Biochemist: The target is the chemotaxis protein CheX from a Gammaproteobacteria bacterium, with this sequence: MINEQELSVFVESALEFFYKNTGIAASMDEPRIELIDPPIRDVVGLIEISGVAKGFVYTTAKREDITHLLNAMGEKEVDGFMIQDIVGELASIISSNARHKFGDKFKVSVPKILVPGGRKVMETSLTVLVLPIRWRSAVFEVVIGVELDHQEMSHEQHIE

The starting minibinder is: SRLEELREIARRFAEKGFEVSFRVDGNSVVLALKKDGKQIAYELDVEYPGVVEFLREAFREYAQ

Predicted complex (target, then binder):
């Protein structure tokens, strides 16, 4: 189970992404433990985590909400590649910032972009946390199932 | 219909003791399963030709 300080790395990274790319601050609703109905919207950006940790992080949003984000970033004509790319970028940035904070032994995969089909989005025995991010009228969810080895992680805090 | 076949497989998971969430949004189905502390989530498109067989294989793997 990740602790509050570890969770804040993911939260701050997600909020910074929106402000840095749009000049408009996002906020986070209360994090929740997901019991049986994880949010899976129109696009999923999945990062698998290994090394001093195990699990996953994924980001998801409705196509409409992603389009509003892209419009705010200056894209007037939004296509499916842009929609998939920005969801993957959000997941990558959150995971990269976590790696910077937790050290090089915190390994992250390349983002896997999931669109509707017939597929497994997640399989885990870890506690699943949902971070709802509100940006203007849009909602993005960051879904986290991560467990860190705190003994290994203390050595990684000296690496940047 | 493929949707009805997917619902039937979801019901079979429930009969095997899984907690089941079956959420439909147009042609997209999110099926979430939980048993013995393990949670599995699928995203299923009812227009995808192999989707029912995909879920049948998942049933065989996890619920026998």

Structural biologist: All the structures and binding outcomes here are computed predictions, not measurements.

Biochemist: What does R23K/I40V do to the binder?

Structural biologist: It is predicted to bind far worse than the start. Binder R23, on strand 1, forms a salt bridge with target D37 and a hydrogen bond to the P38 backbone, while binder I40, on strand 3, rests against target K120 and E123. Both substitutions are conservative, yet the model finds no reliable placement, and neither can be blamed individually.

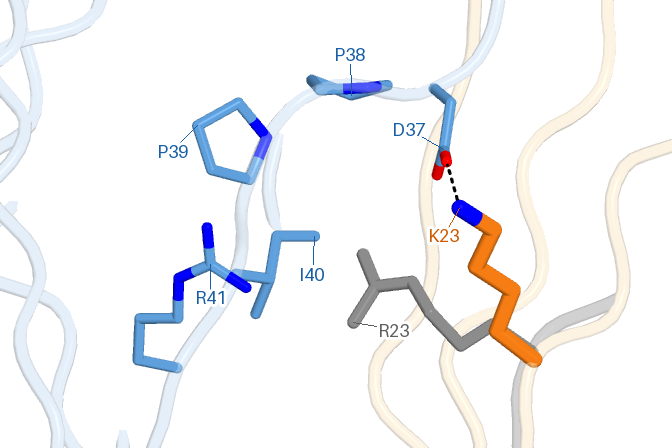
R23K is shown near target D37, P38 and R41, with the old side chain gray, the new one orange and target residues blue. Only one of the repeated predictions is pictured each time, with dashes for its possible hydrogen bonds; the description keeps to bonds found in a majority of the models.

Biochemist: And K34M/E43I on the starting design?

Structural biologist: The modelled interaction gets much weaker. Binder K34, on strand 2, only grazes target L35 and I36. Binder E43, on strand 3, touches target I40 and P116 and pairs its backbone with R119. The variant has no trustworthy pose, so the contacts cannot explain the loss.

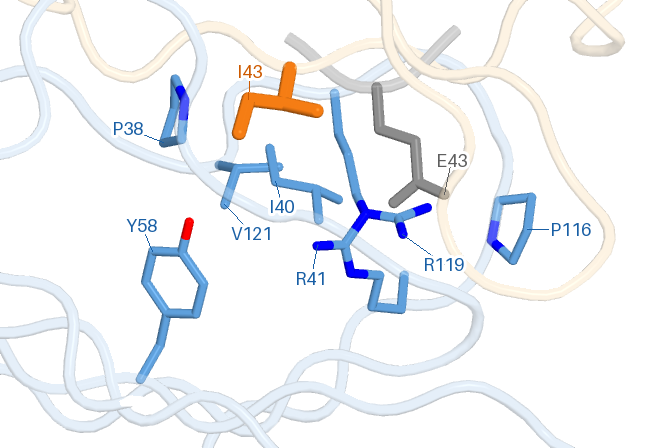
E43I is laid onto the earlier pose near target I40, P116 and R119.

Biochemist: How does K34E/F54Y compare?

Structural biologist: It scores below the start. Binder residue 34 still only brushes the target. On helix 2, Y54 keeps phenylalanine's contacts with target G118 and R119 and adds a hydrogen bond to the K120 backbone. Other contacts rearrange: binder Q39 and E43 gain some, but S21 leaves target I36 and D45 loses its backbone pairing with target G117. Those losses may outweigh the gains, and either mutation could be responsible.

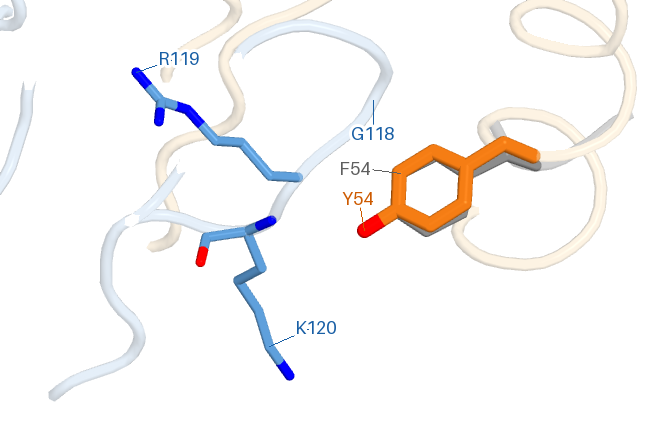
F54Y is shown with target G118, R119 and K120.

Biochemist: What about Y42L alone?

Structural biologist: By the model, it is far less likely to bind than the start. Binder Y42, on strand 3, lies against target K120, and with leucine no dependable complex emerges. I infer that a flat ring suits the lysine's long hydrocarbon stretch better than a branched side chain does.

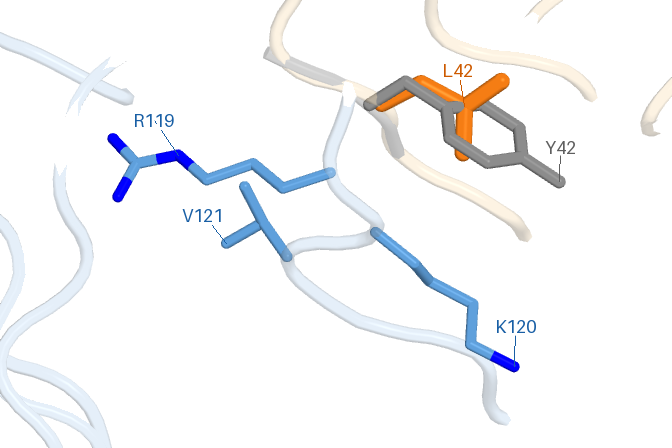
Y42L is shown with target R119, K120 and V121.

Biochemist: What happens with F54N?

Structural biologist: It is predicted to bind worse, so the start remains the best design so far. Binder F54 covers target G118 and R119, whereas asparagine makes no lasting contact. Binder E43 gains a backbone hydrogen bond to target G118, but that apparently cannot replace the ring's broad nonpolar surface.

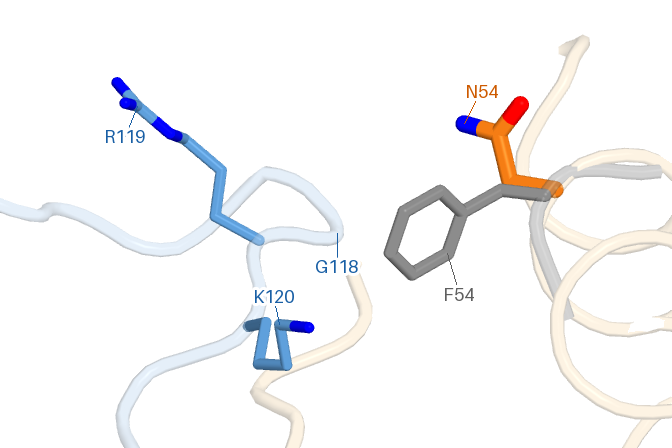
F54N is shown beside target G118, R119 and K120.

Biochemist: And Q39L?

Structural biologist: This candidate scores far above the start and becomes the best design so far. On binder strand 3, leucine retains glutamine's contact with target M122 and its backbone hydrogen bond to T124, and also reaches I36 and P38. Binder K34 settles against target I36 too. The patch is nonpolar, so the benefit could come from removing a polar amide, and need not come from the added packing.

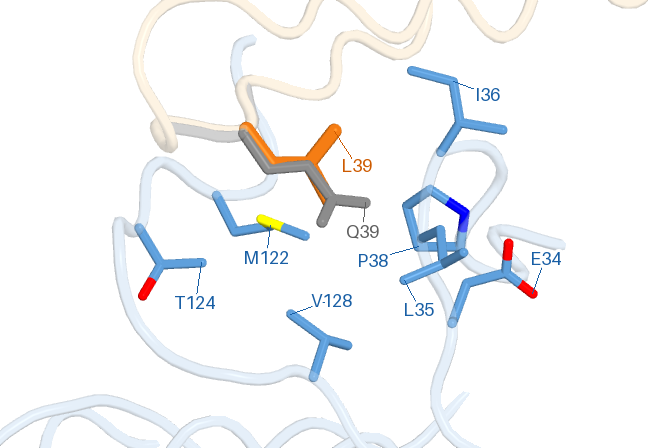
Q39L is shown among target I36, P38, M122 and T124.

Biochemist: With L39 in place, what does A32R/L44I do?

Structural biologist: The modelled interaction becomes much weaker. Binder A32, on strand 2, sits at the edge of contact with target I36 and P38, and binder L44, on strand 3, skims target G117 through R119. No convincing pose remains. Arginine might crowd the interface, or isoleucine might disturb the binder's own packing, but this pair cannot tell us which.

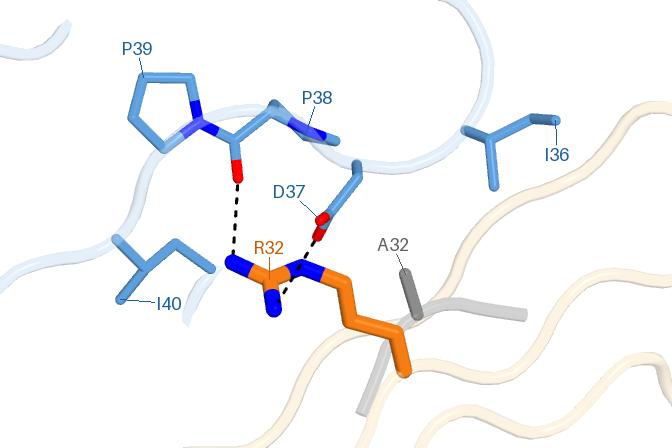
A32R is shown near target I36, D37 and P38.

Biochemist: What about Y42F/E43L on the Q39L design?

Structural biologist: It is predicted to bind far better, making Q39L/Y42F/E43L the best design so far. Binder F42 keeps a ring against target K120, though it no longer touches R119. Binder L43 gives up glutamate's salt bridge and packing with target R119, holds on to I40 and P116, adds V115, and pairs its backbone with G117 and R119.

Elsewhere, binder S21 meets target D37 and S28 meets P116, although binder D25 comes near the like-charged target D42. Leucine plausibly suits its nonpolar surroundings better than glutamate, but the two mutations share the credit.

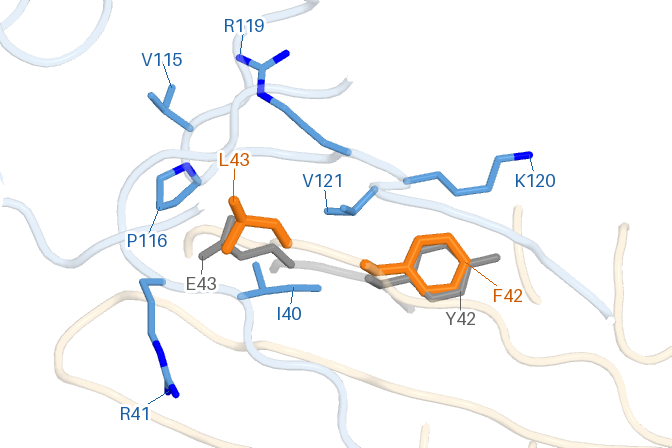
Y42F/E43L is shown with target I40, V115, P116, R119 and K120.

Biochemist: From there, how does F42V/L43I fare?

Structural biologist: It is much less likely to bind, by the model. The binder loses its ring against target K120 and changes the shape of the side chain facing target I40, V115 and P116, leaving no credible pose. Given Y42L, I suspect the missing ring, though both positions change here.

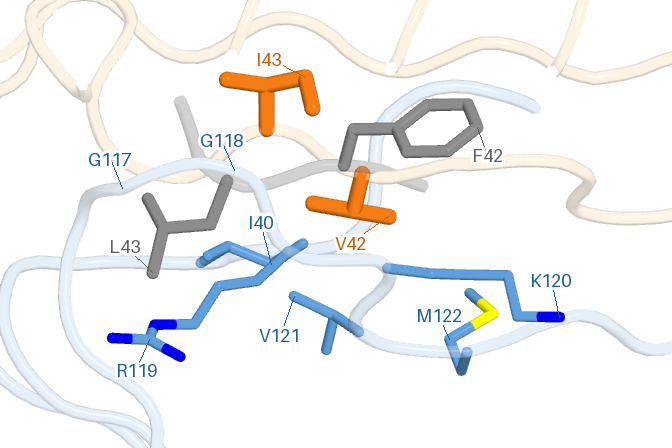
F42V/L43I is laid onto the earlier pose near target I40, R119 and K120.

Biochemist: And A41F/L43W?

Structural biologist: That scores below the best design so far. Binder F41, on strand 3, keeps alanine's backbone pairing with target V121 and M122 and extends its packing from M122 to P38, I40 and V121. Binder W43 spreads further, onto target R41 through V44, L114 and V121. However, binder S21 loses target D37, and binder K38 loses its packing on target E123. Together, the large rings may prop the edges of the interface apart.

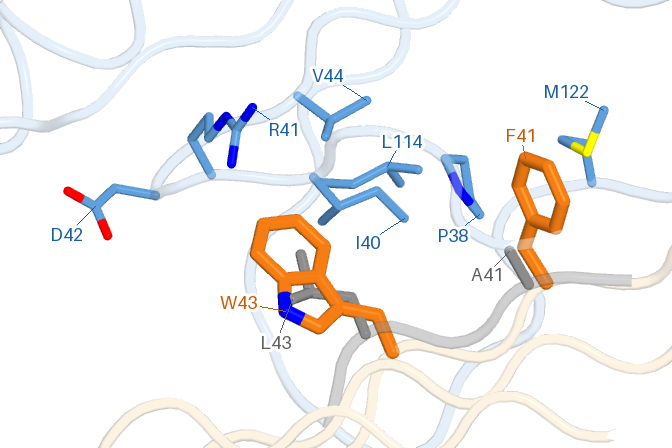
A41F/L43W is shown with target P38, I40, V44, L114 and M122.

Biochemist: What does L39A do to the best design so far?

Structural biologist: Predicted binding is essentially unchanged, and L39 stays. Alanine gives up the contacts with target I36, P38 and M122, preserving only the backbone hydrogen bond to T124. Leucine's packing therefore looks dispensable, at least with F42 and L43 present in the binder.

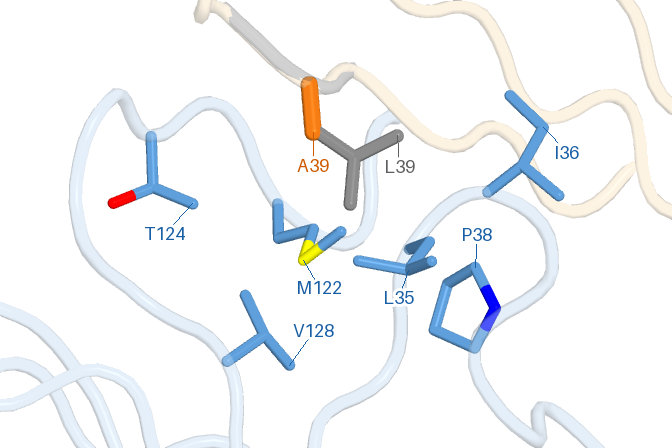
L39A is shown near target I36, P38, M122 and T124.

Biochemist: How about L39K/A41I?

Structural biologist: The modelled interaction gets weaker. Binder K39 keeps its backbone bond but leaves leucine's patch, lying along target T124 and V128 and hydrogen bonding to the L126 backbone. Binder I41 adds packing on target P38, I40 and V121, and binder L43 also reaches V121, but binder R23 loses its hydrogen bond to target P38. Both pairs that enlarge position 41 fare worse, which hints at crowding without isolating it.

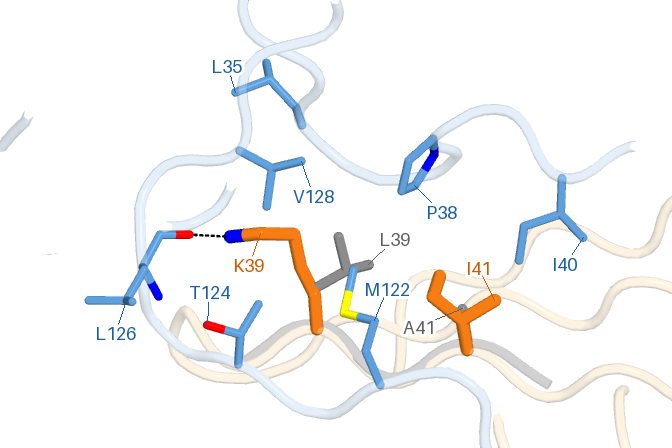
L39K/A41I is shown with target P38, I40, T124, L126 and V128.

Biochemist: And L39S by itself?

Structural biologist: It scores about level with the best design so far, which keeps L39. Like alanine, serine drops the side-chain packing and retains the backbone bond to target T124. Even a small polar residue fits, so the earlier gain may reflect a poor fit for glutamine in particular, though the binder has changed since then.

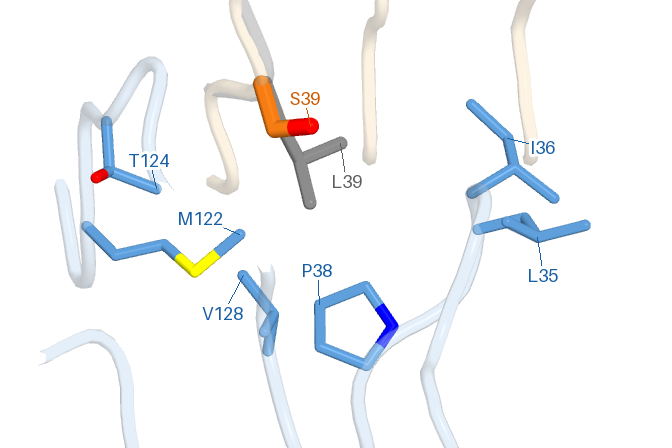
L39S is shown near target I36, P38, M122 and T124.

Biochemist: What comes of E19I?

Structural biologist: The candidate is predicted to bind far worse. Binder E19, on strand 1, leans on target I36. Isoleucine would seem a natural partner for that side chain, yet the model cannot place the variant with confidence. The original contact does not explain why.

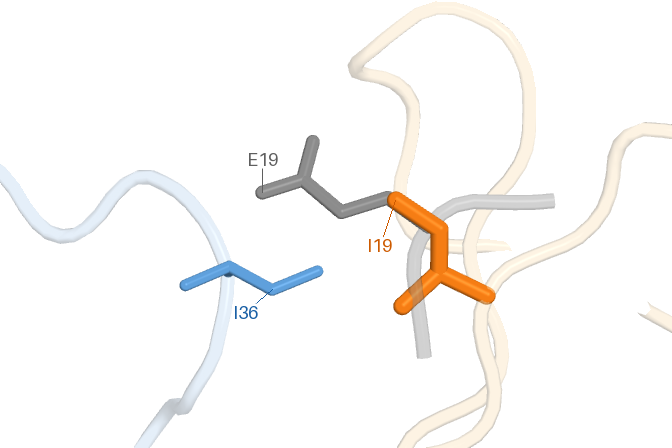
E19I is laid onto the earlier pose beside target I36.

Biochemist: What does F54N do in the Q39L/Y42F/E43L background?

Structural biologist: It again scores below its parent. Binder N54 now hydrogen bonds to the backbone of target G118, and binder L44 touches that glycine, but the ring's packing on G118 and R119 is gone. A loss in both backgrounds suggests that covering this surface matters more than a polar contact.

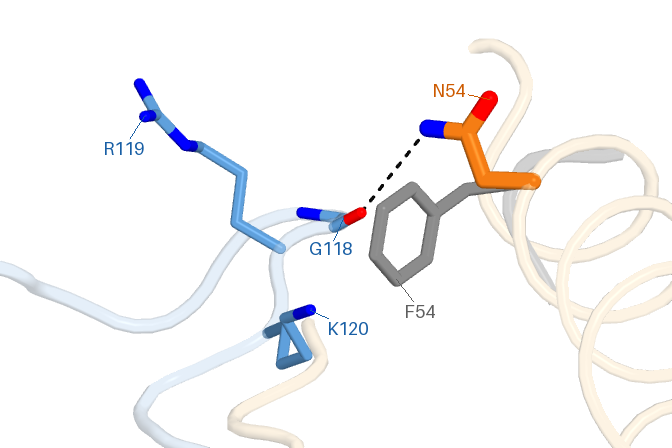
F54N is shown against target G118, R119 and K120.

Biochemist: And R23E?

Structural biologist: By the model, binding becomes far less likely. The binder loses its salt bridge to target D37 and its hydrogen bond to P38, and glutamate finds no steady partner. The pose shifts, taking binder S21 off target D37 and S28 off P116. Although arginine sits near the positive target R41, its hold on D37 and P38 seems to matter more, and glutamate would be expected to repel D37.

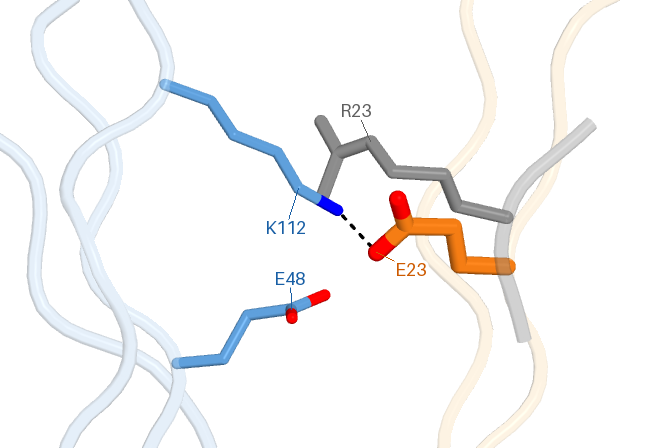
R23E is shown with the old binder laid onto the new pose, near target E48 and K112.

Biochemist: What about L43I alone?

Structural biologist: The modelled interaction stays about the same, and L43 is retained. Isoleucine keeps the packing on target I40, V115 and P116 and the backbone bonds to G117 and R119, while also touching V121. That points to F42V as the main problem in F42V/L43I. It does not settle K34M/E43I, which has a different background.

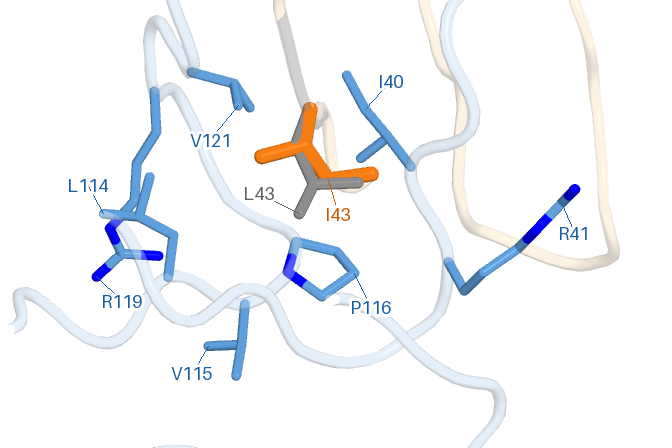
L43I is shown with target I40, V115, P116 and V121.

Biochemist: Which design is best overall?

Structural biologist: Q39L/Y42F/E43L, which is predicted to bind far better than the start and has a confidently modelled interface. Its sequence is: SRLEELREIARRFAEKGFEVSFRVDGNSVVLALKKDGKLIAFLLDVEYPGVVEFLREAFREYAQ

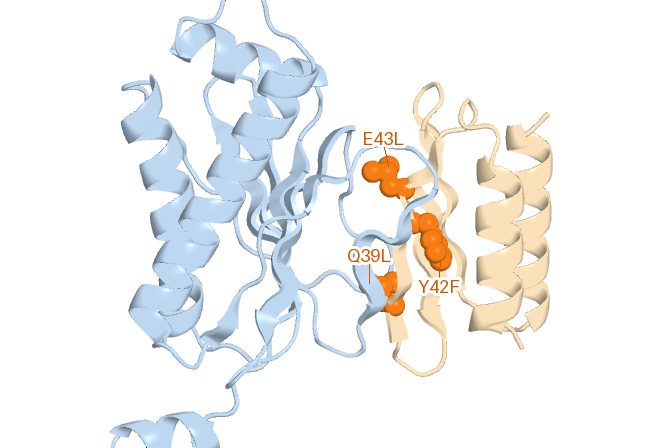
The final complex is shown with the target pale blue, the binder pale orange and the side chains that differ from the start as orange spheres.

Biochemist: So what does this target want from a binder?

Structural biologist: The predictions favor a strand that pairs with the target's backbone from G117 to T124, through binder positions 39, 41, 43 and 45. Along it, they favor an aromatic ring at 42 against target K120, and leucine or isoleucine at 43 against target I40, V115 and P116. Position 39 accepts leucine, alanine or serine, with leucine well ahead of glutamine. Alanine is the safest choice at 41, although larger residues appear only in paired mutations.

Around that strand, they favor binder R23 facing target D37 and P38, F54 over target G118 and R119, and keeping E19 beside target I36. Binder K38, I40 and Y62 also hold the target's K120 and E123 patch, though their individual roles are untested.

The predictions argue against leucine or valine at 42, glutamate at 23, isoleucine at 19, asparagine at 54, and large rings at 41 and 43 together. Extra contacts alone do not improve predicted binding, especially when they come at the cost of existing ones.